Biochemist: Which surface of the target, an acetyltransferase from Hyphomicrobiales, does this 77-residue minibinder cover?

The target sequence, possibly a single domain, is: MTLSELTAIWLRLRYRNRVTIGQRCRILGAIIDPGKGRIAIGKRAEIKQGAIIQAIDGSVTIGDHFSLNPYSILYGSGGLTIGDWVRIAAHVVVIPANHGFDNPDVPIKMQPETRLGVVIEDDVWIGAGAIVLDGAHISRGCVIGAGSVVRGRTDPLGIYVGSPARKVAVRGEKKDPAI

The starting binder is: SLLYRNRAEFRRDAREMREALREYRASLRRRLRRGEVAPDSRLYVSSDDDDGSPEASLVVSILEDGLRVRLELRFRN

Predicted complex (target, then binder):
Amino acid sequence: MTLSELTAIWLRLRYRNRVTIGQRCRILGAIIDPGKGRIAIGKRAEIKQGAIIQAIDGSVTIGDHFSLNPYSILYGSGGLTIGDWVRIAAHVVVIPANHGFDNPDVPIKMQPETRLGVVIEDDVWIGAGAIVLDGAHISRGCVIGAGSVVRGRTDPLGIYVGSPARKVAVRGEKKDPAI
Amino acid sequence: SLLYRNRAEFRRDAREMREALREYRASLRRRLRRGEVAPDSRLYVSSDDDDGSPEASLVVSILEDGLRVRLELRFRN
């Protein structure tokens, strides 16, 4: 019985079937809060100090071999799906919802939200301080540069930087001087 | 913290947690003997479940390799 296995038992007691955590995860010093939604985490995840996963009223589904570094935040409002072998560096925020503001005569708080959701496919690395916005689809094998803002669909194996993020290279073709 | 309003549910879950804690304690002691964790790693368990009391609790404090974890189960009528 490891510390992470004990923590997973406690989370199951606290949230019953709204939180599931696979074997051999390390979840220490982080907040795992399904709210009214659901969180599922695969095997061998590592979720580090100060990290937050909050499904709110949606879902957060995470595959195997996931790494979430300190003080990163994953929301679930519009749905968040993360594949296998994904690494998220420190101070990243993933926001799968957005407020509408099309009507200037109504307070933004009172306008409907968009909830397109976020998809992060397998083997993605997201650099420190990046922001992933509602509707983002980060394709397999992408690298997202530190401090980048992602809000659209990326090409597989793409290296993306900037705000808004743009492709600057493809993995395996050339060294990327911008990362 | 888990808050229970049914004492039987509290006691059921506290028993499951105590069983898991026994297994963790055995594992921690073994890892301490083998030098696989920091020598100040420890488990502390405090429980209070007197018959007739409107409150009960199981509080778990863990230090392992510098990481502190606190888990609580509480019953309140």

Structural biologist: Mostly the target's N-terminal helix, where Leu3, Leu6, Trp10 and Leu13 form a hydrophobic face bordered by arginines, plus nearby loop residues such as Met1 and Leu28. The binder covers it with its first helix and several strands. Nothing here is measured: structures and outcomes alike are computed predictions.

Biochemist: Each round is compared with the best design so far, the reference. What comes of mutating binder Leu2 to Met, Leu67 to Val and Glu72 to Asp?

Structural biologist: The variant ranks far worse. In the reference, Leu2 on the first strand lies against target Trp10, Leu13 and Arg14. On the fourth strand, Leu67 meets target Leu28 and Glu72 grazes Trp10. The variant cannot be placed reliably, so its contacts are unknown.

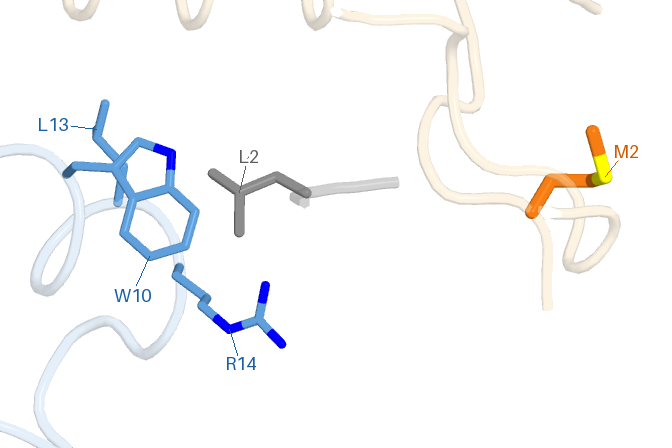
Leu2 to Met overlaid on the reference pose, with the old side chain gray, the new one orange, and target Trp10, Leu13 and Arg14 blue. Each close-up shows one of several predicted models, with close polar atoms joined by dashes; the description keeps to bonds found in a majority of the models.

Biochemist: And Leu67 to Val alone?

Structural biologist: Predicted affinity falls sharply. No dependable pose emerges, but the shorter, beta-branched valine may fail to reach target Leu28 as leucine does.

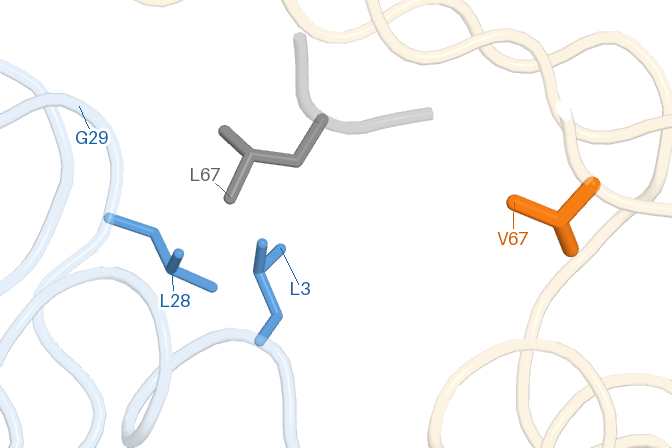
Leu67 to Val overlaid on the reference pose, near target Leu3, Leu28 and Gly29.

Biochemist: What about Ala20 to Tyr, in the binder's first helix?

Structural biologist: It ranks much worse. Alanine lightly touches target Met1, Leu6 and Ile9. A phenol ring may not fit there, though the variant's placement is too uncertain to show a clash.

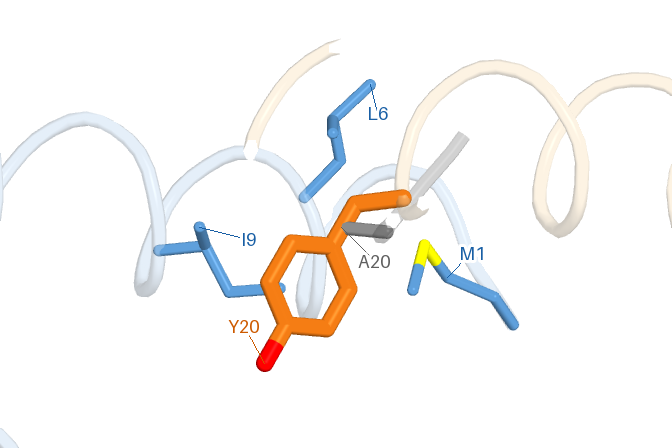
Ala20 to Tyr, with target Met1, Leu6 and Ile9.

Biochemist: Ser1 to Leu, Leu67 to Phe and Leu73 to Tyr?

Structural biologist: Predicted affinity falls steeply. The binder's terminal Ser1 and fourth-strand Leu73 only brush target Trp10, while Leu67 rests on target Leu28. All three mutations add bulk, but without a trustworthy complex I cannot blame any one.

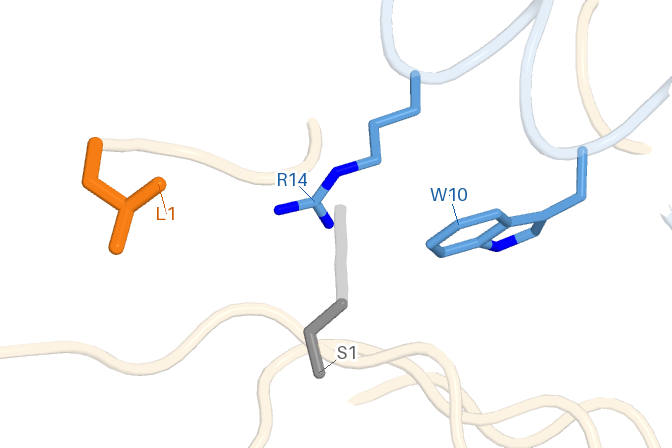
Ser1 to Leu overlaid on the reference pose, beside target Trp10 and Arg14.

Biochemist: How do Leu2 to Trp, Asp13 to Trp and Leu67 to Met fare?

Structural biologist: They rank far worse. Binder Leu2 and the helical Asp13 both touch target Leu13, so two indoles might crowd it. Methionine also changes what faces target Leu28. The new arrangement is unresolved.

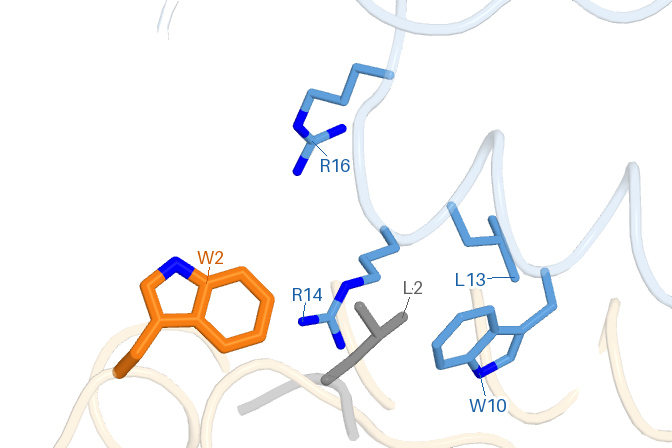
Leu2 to Trp overlaid on the reference pose, with target Trp10, Leu13, Arg14 and Arg16.

Biochemist: Ser1 to Val, Leu2 to Val and Arg12 to Glu?

Structural biologist: There is a large fall in predicted affinity. Binder Arg12 sits near target Arg16, so reversing its charge could relieve repulsion, while valine at position 2 has less reach toward target Trp10 and Leu13. No credible pose is available to separate these effects.

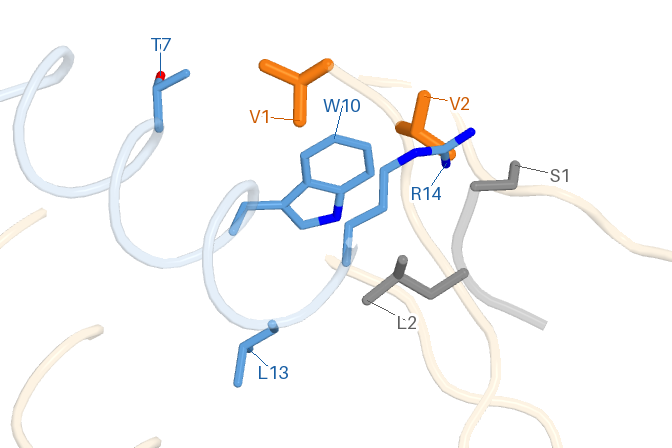
Leu2 to Val and Ser1 to Val overlaid on the reference pose, near target Trp10, Leu13 and Arg14.

Biochemist: What about Met17 to Val, Ala20 to Trp and Ser27 to Trp, all in the binder helix?

Structural biologist: That combination ranks much worse. Met17 normally spans target Leu6, Trp10 and Leu13, and Ser27 hydrogen-bonds to the backbone of target Met1. Shortening the methionine while adding two large rings plausibly spoils the fit between the helices, although the prediction settles on no clear pose.

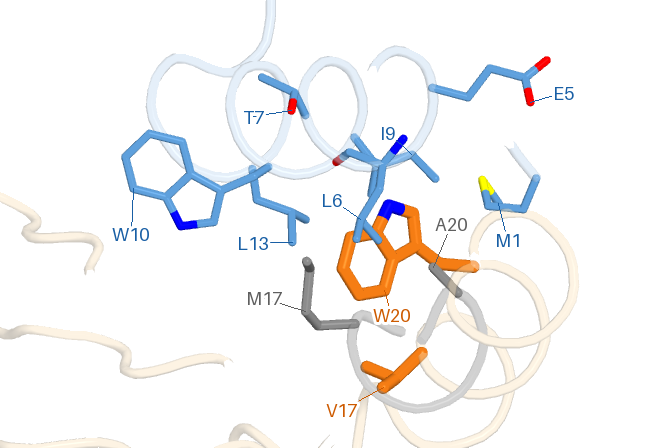
Ala20 to Trp and Met17 to Val overlaid on the reference pose, facing target Met1, Leu6, Ile9, Trp10 and Leu13.

Biochemist: Leu2 to Trp, Ala20 to Ile and Leu67 to Val?

Structural biologist: Predicted affinity falls a long way, and the docking is uncertain. Valine opposite target Leu28 is already very costly alone, so this round says little about the other two mutations.

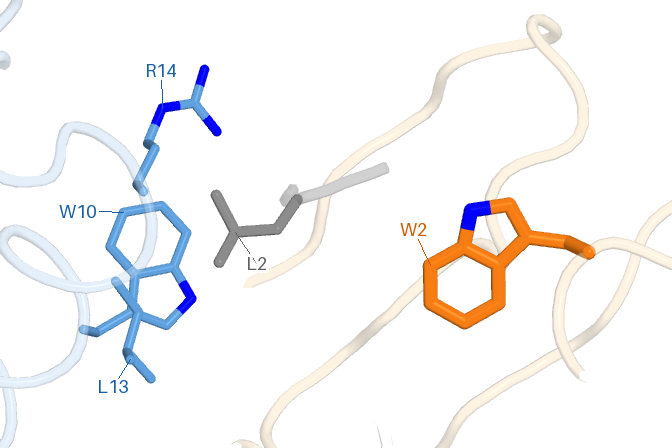
Leu2 to Trp overlaid on the reference pose, with target Trp10, Leu13 and Arg14.

Biochemist: Glu23 to Pro, Leu71 to Phe and Glu72 to Asp?

Structural biologist: The design ranks far worse. In the reference, Glu23 leans on target Met1, and Leu71, in the fourth strand, on target Trp10. Proline could distort the binder helix and phenylalanine could crowd the indole, but there is no reliable structure to check either idea.

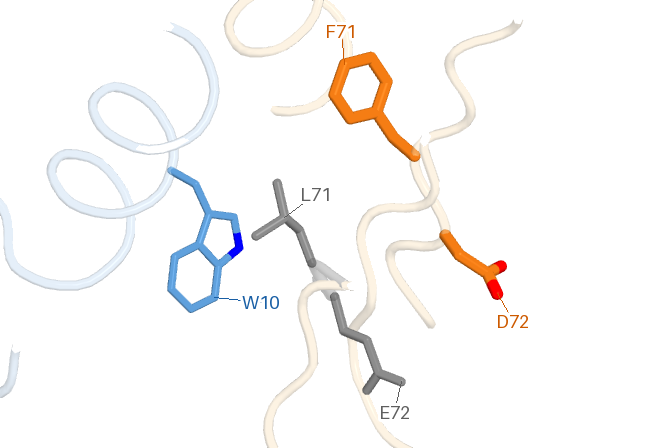
Leu71 to Phe and Glu72 to Asp overlaid on the reference pose, by target Trp10.

Biochemist: What does Tyr24 to His do by itself?

Structural biologist: Predicted affinity falls heavily. This tyrosine in the binder helix covers target Met1, Thr2, Leu3 and Leu6. A smaller, more polar ring probably cannot replace that packing, though its own contacts remain undetermined.

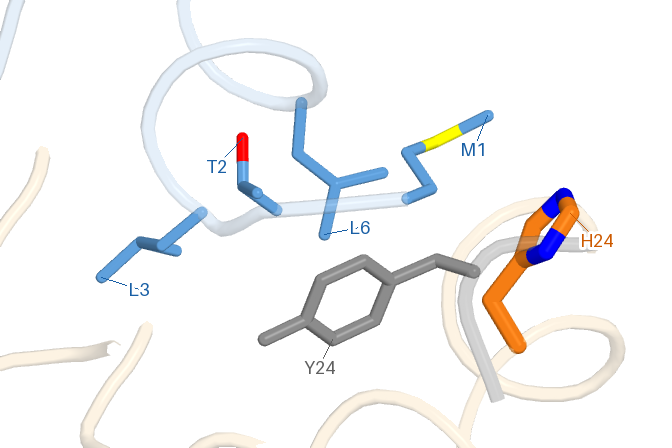
Tyr24 to His, with target Met1, Thr2, Leu3 and Leu6.

Biochemist: Met17 to Gln, Ala20 to Ser and Leu67 to Gly?

Structural biologist: These rank much worse, with no convincing placement. Polar groups would now face the hydrophobic patch around target Leu6, and glycine leaves no side chain for target Leu28. Either could hurt. The starting design is still the reference.

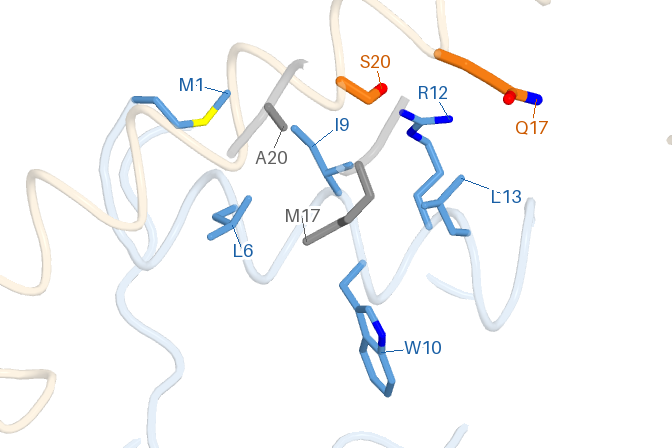
Met17 to Gln and Ala20 to Ser overlaid on the reference pose, facing target Met1, Leu6, Ile9, Trp10 and Leu13.

Biochemist: And Leu2 to Ile?

Structural biologist: It ranks better and becomes the reference. Isoleucine touches the same target residues, Trp10, Leu13 and Arg14, so the contacts do not explain the gain. Perhaps beta-branching suits the strand while preserving leucine's hydrophobic volume.

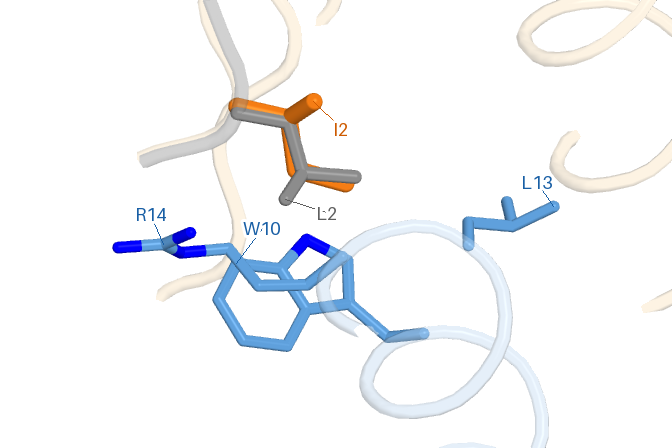
Leu2 to Ile, with target Trp10, Leu13 and Arg14.

Biochemist: With Ile2 kept, what about Leu67 to His, Glu72 to Lys and Leu73 to Met?

Structural biologist: Predicted affinity rises greatly, and all three carry forward into the reference. His67 still rests on target Leu28, and Lys72 only skims target Trp10, as glutamate does. Met73, however, packs against that tryptophan, which leucine hardly reaches. The flexible thioether is an appealing explanation, but no variant isolates it.

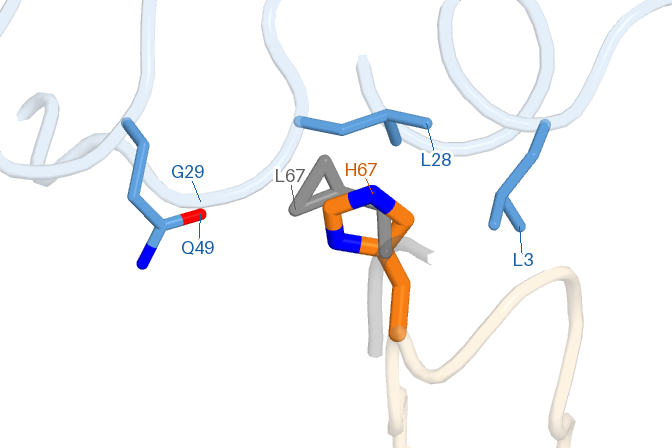
Leu67 to His, with target Leu3, Leu28, Gly29 and Gln49.

Biochemist: His67 to Arg?

Structural biologist: The ranking is essentially unchanged, so histidine stays. Arginine trades packing on target Leu28 for a hydrogen bond to the backbone of target Ile27. Given the valine result, reach toward this loop may matter more than hydrophobicity.

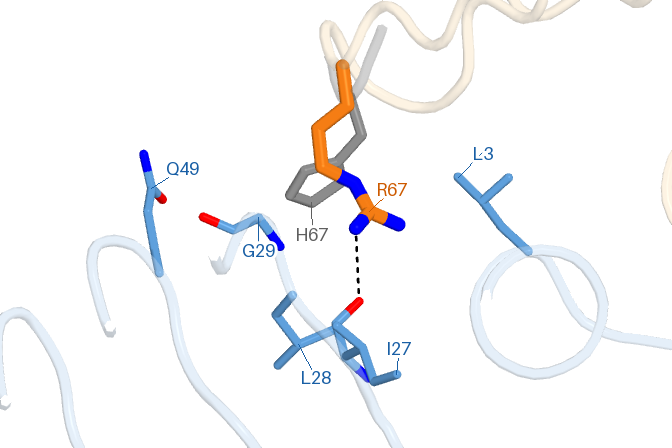
His67 to Arg, with target Leu3, Ile27, Leu28, Gly29 and Gln49.

Biochemist: Glu16 to Gly, Ile62 to Thr and Lys72 to Asn?

Structural biologist: Together they rank far worse. Glycine removes the binder helix's salt bridge to target Arg12, and binder Met17 loses contact with target Leu6. On the third strand, Thr62 still meets target Leu3 but offers less hydrophobic surface, while Asn72 stays marginal. Glycine may also loosen the helix, though the mutations cannot be judged separately.

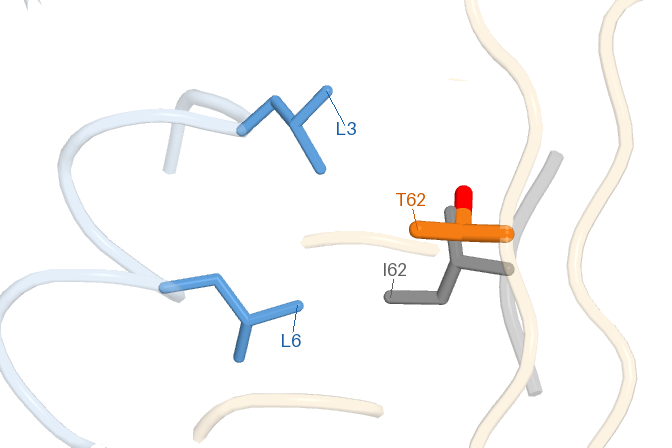
Ile62 to Thr, with target Leu3 and Leu6.

Biochemist: Tyr24 to Phe, His67 to Arg and Val69 to Ile?

Structural biologist: Predicted affinity falls sharply, leaving the pose in doubt. Arg67 is tolerated alone, so I suspect the lost hydroxyl near the target's N-terminus, or extra bulk where binder Val69 meets target Leu3.

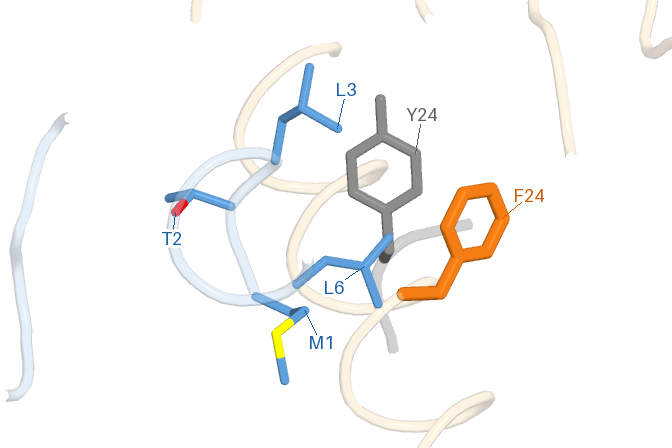
Tyr24 to Phe overlaid on the reference pose, with target Met1, Thr2, Leu3 and Leu6.

Biochemist: How about Glu9 to Trp?

Structural biologist: It ranks worse. In the reference, this helix glutamate forms a salt bridge with target Arg16, whereas tryptophan finds no lasting partner. Binder Ile2 also loses its packing on target Trp10, Leu13 and Arg14. New hydrogen bonds, from His67 to target Gln49 and from the Lys72 backbone to target Trp10, apparently do not compensate.

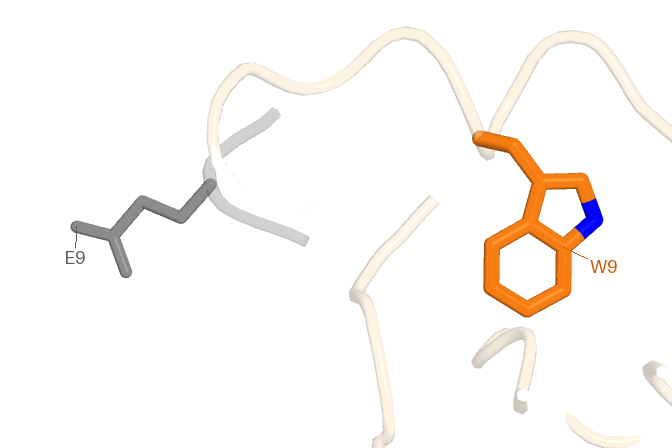
Glu9 to Trp, with the reference binder laid onto the new pose and no target residue near enough to draw.

Biochemist: Which design comes out best overall?

Structural biologist: The one carrying Leu2 to Ile, Leu67 to His, Glu72 to Lys and Leu73 to Met. It ranks far better than the start, with a confidently predicted interface.

Its sequence is: SILYRNRAEFRRDAREMREALREYRASLRRRLRRGEVAPDSRLYVSSDDDDGSPEASLVVSILEDGHRVRLKMRFRN

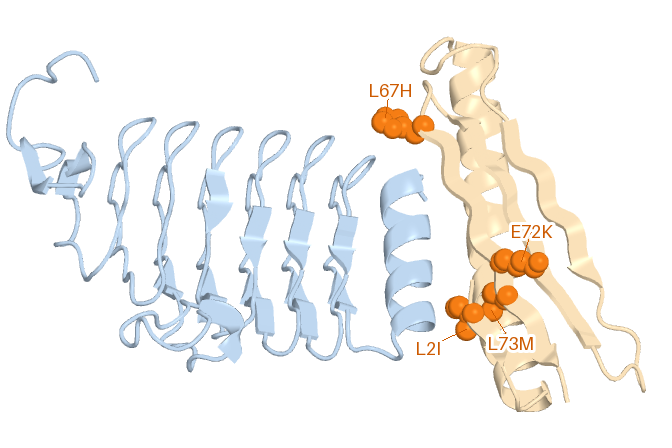
The final complex, with the target pale blue, the binder pale orange, and side chains that differ from the start as orange spheres.

Biochemist: So what does this target want from a binder?

Structural biologist: The predictions favor closely fitted hydrophobic side chains along its N-terminal helix. Binder Ile2, Met17, Leu71 and Met73 surround target Trp10. Binder Leu21 and Tyr24 cover target Leu6, with Tyr24, Ile62 and Val69 against target Leu3. At the edges, they favor acidic residues at binder positions 9 and 16, paired with target Arg16 and Arg12 respectively, and histidine or arginine at 67 to reach the target's Leu28 loop.

Single mutations argue against tyrosine at binder position 20, histidine at 24, valine at 67 and tryptophan at 9. Less directly, the combined mutations caution against adding large rings across this face, making its hydrophobic contacts polar, or putting glycine or proline in the binder helix.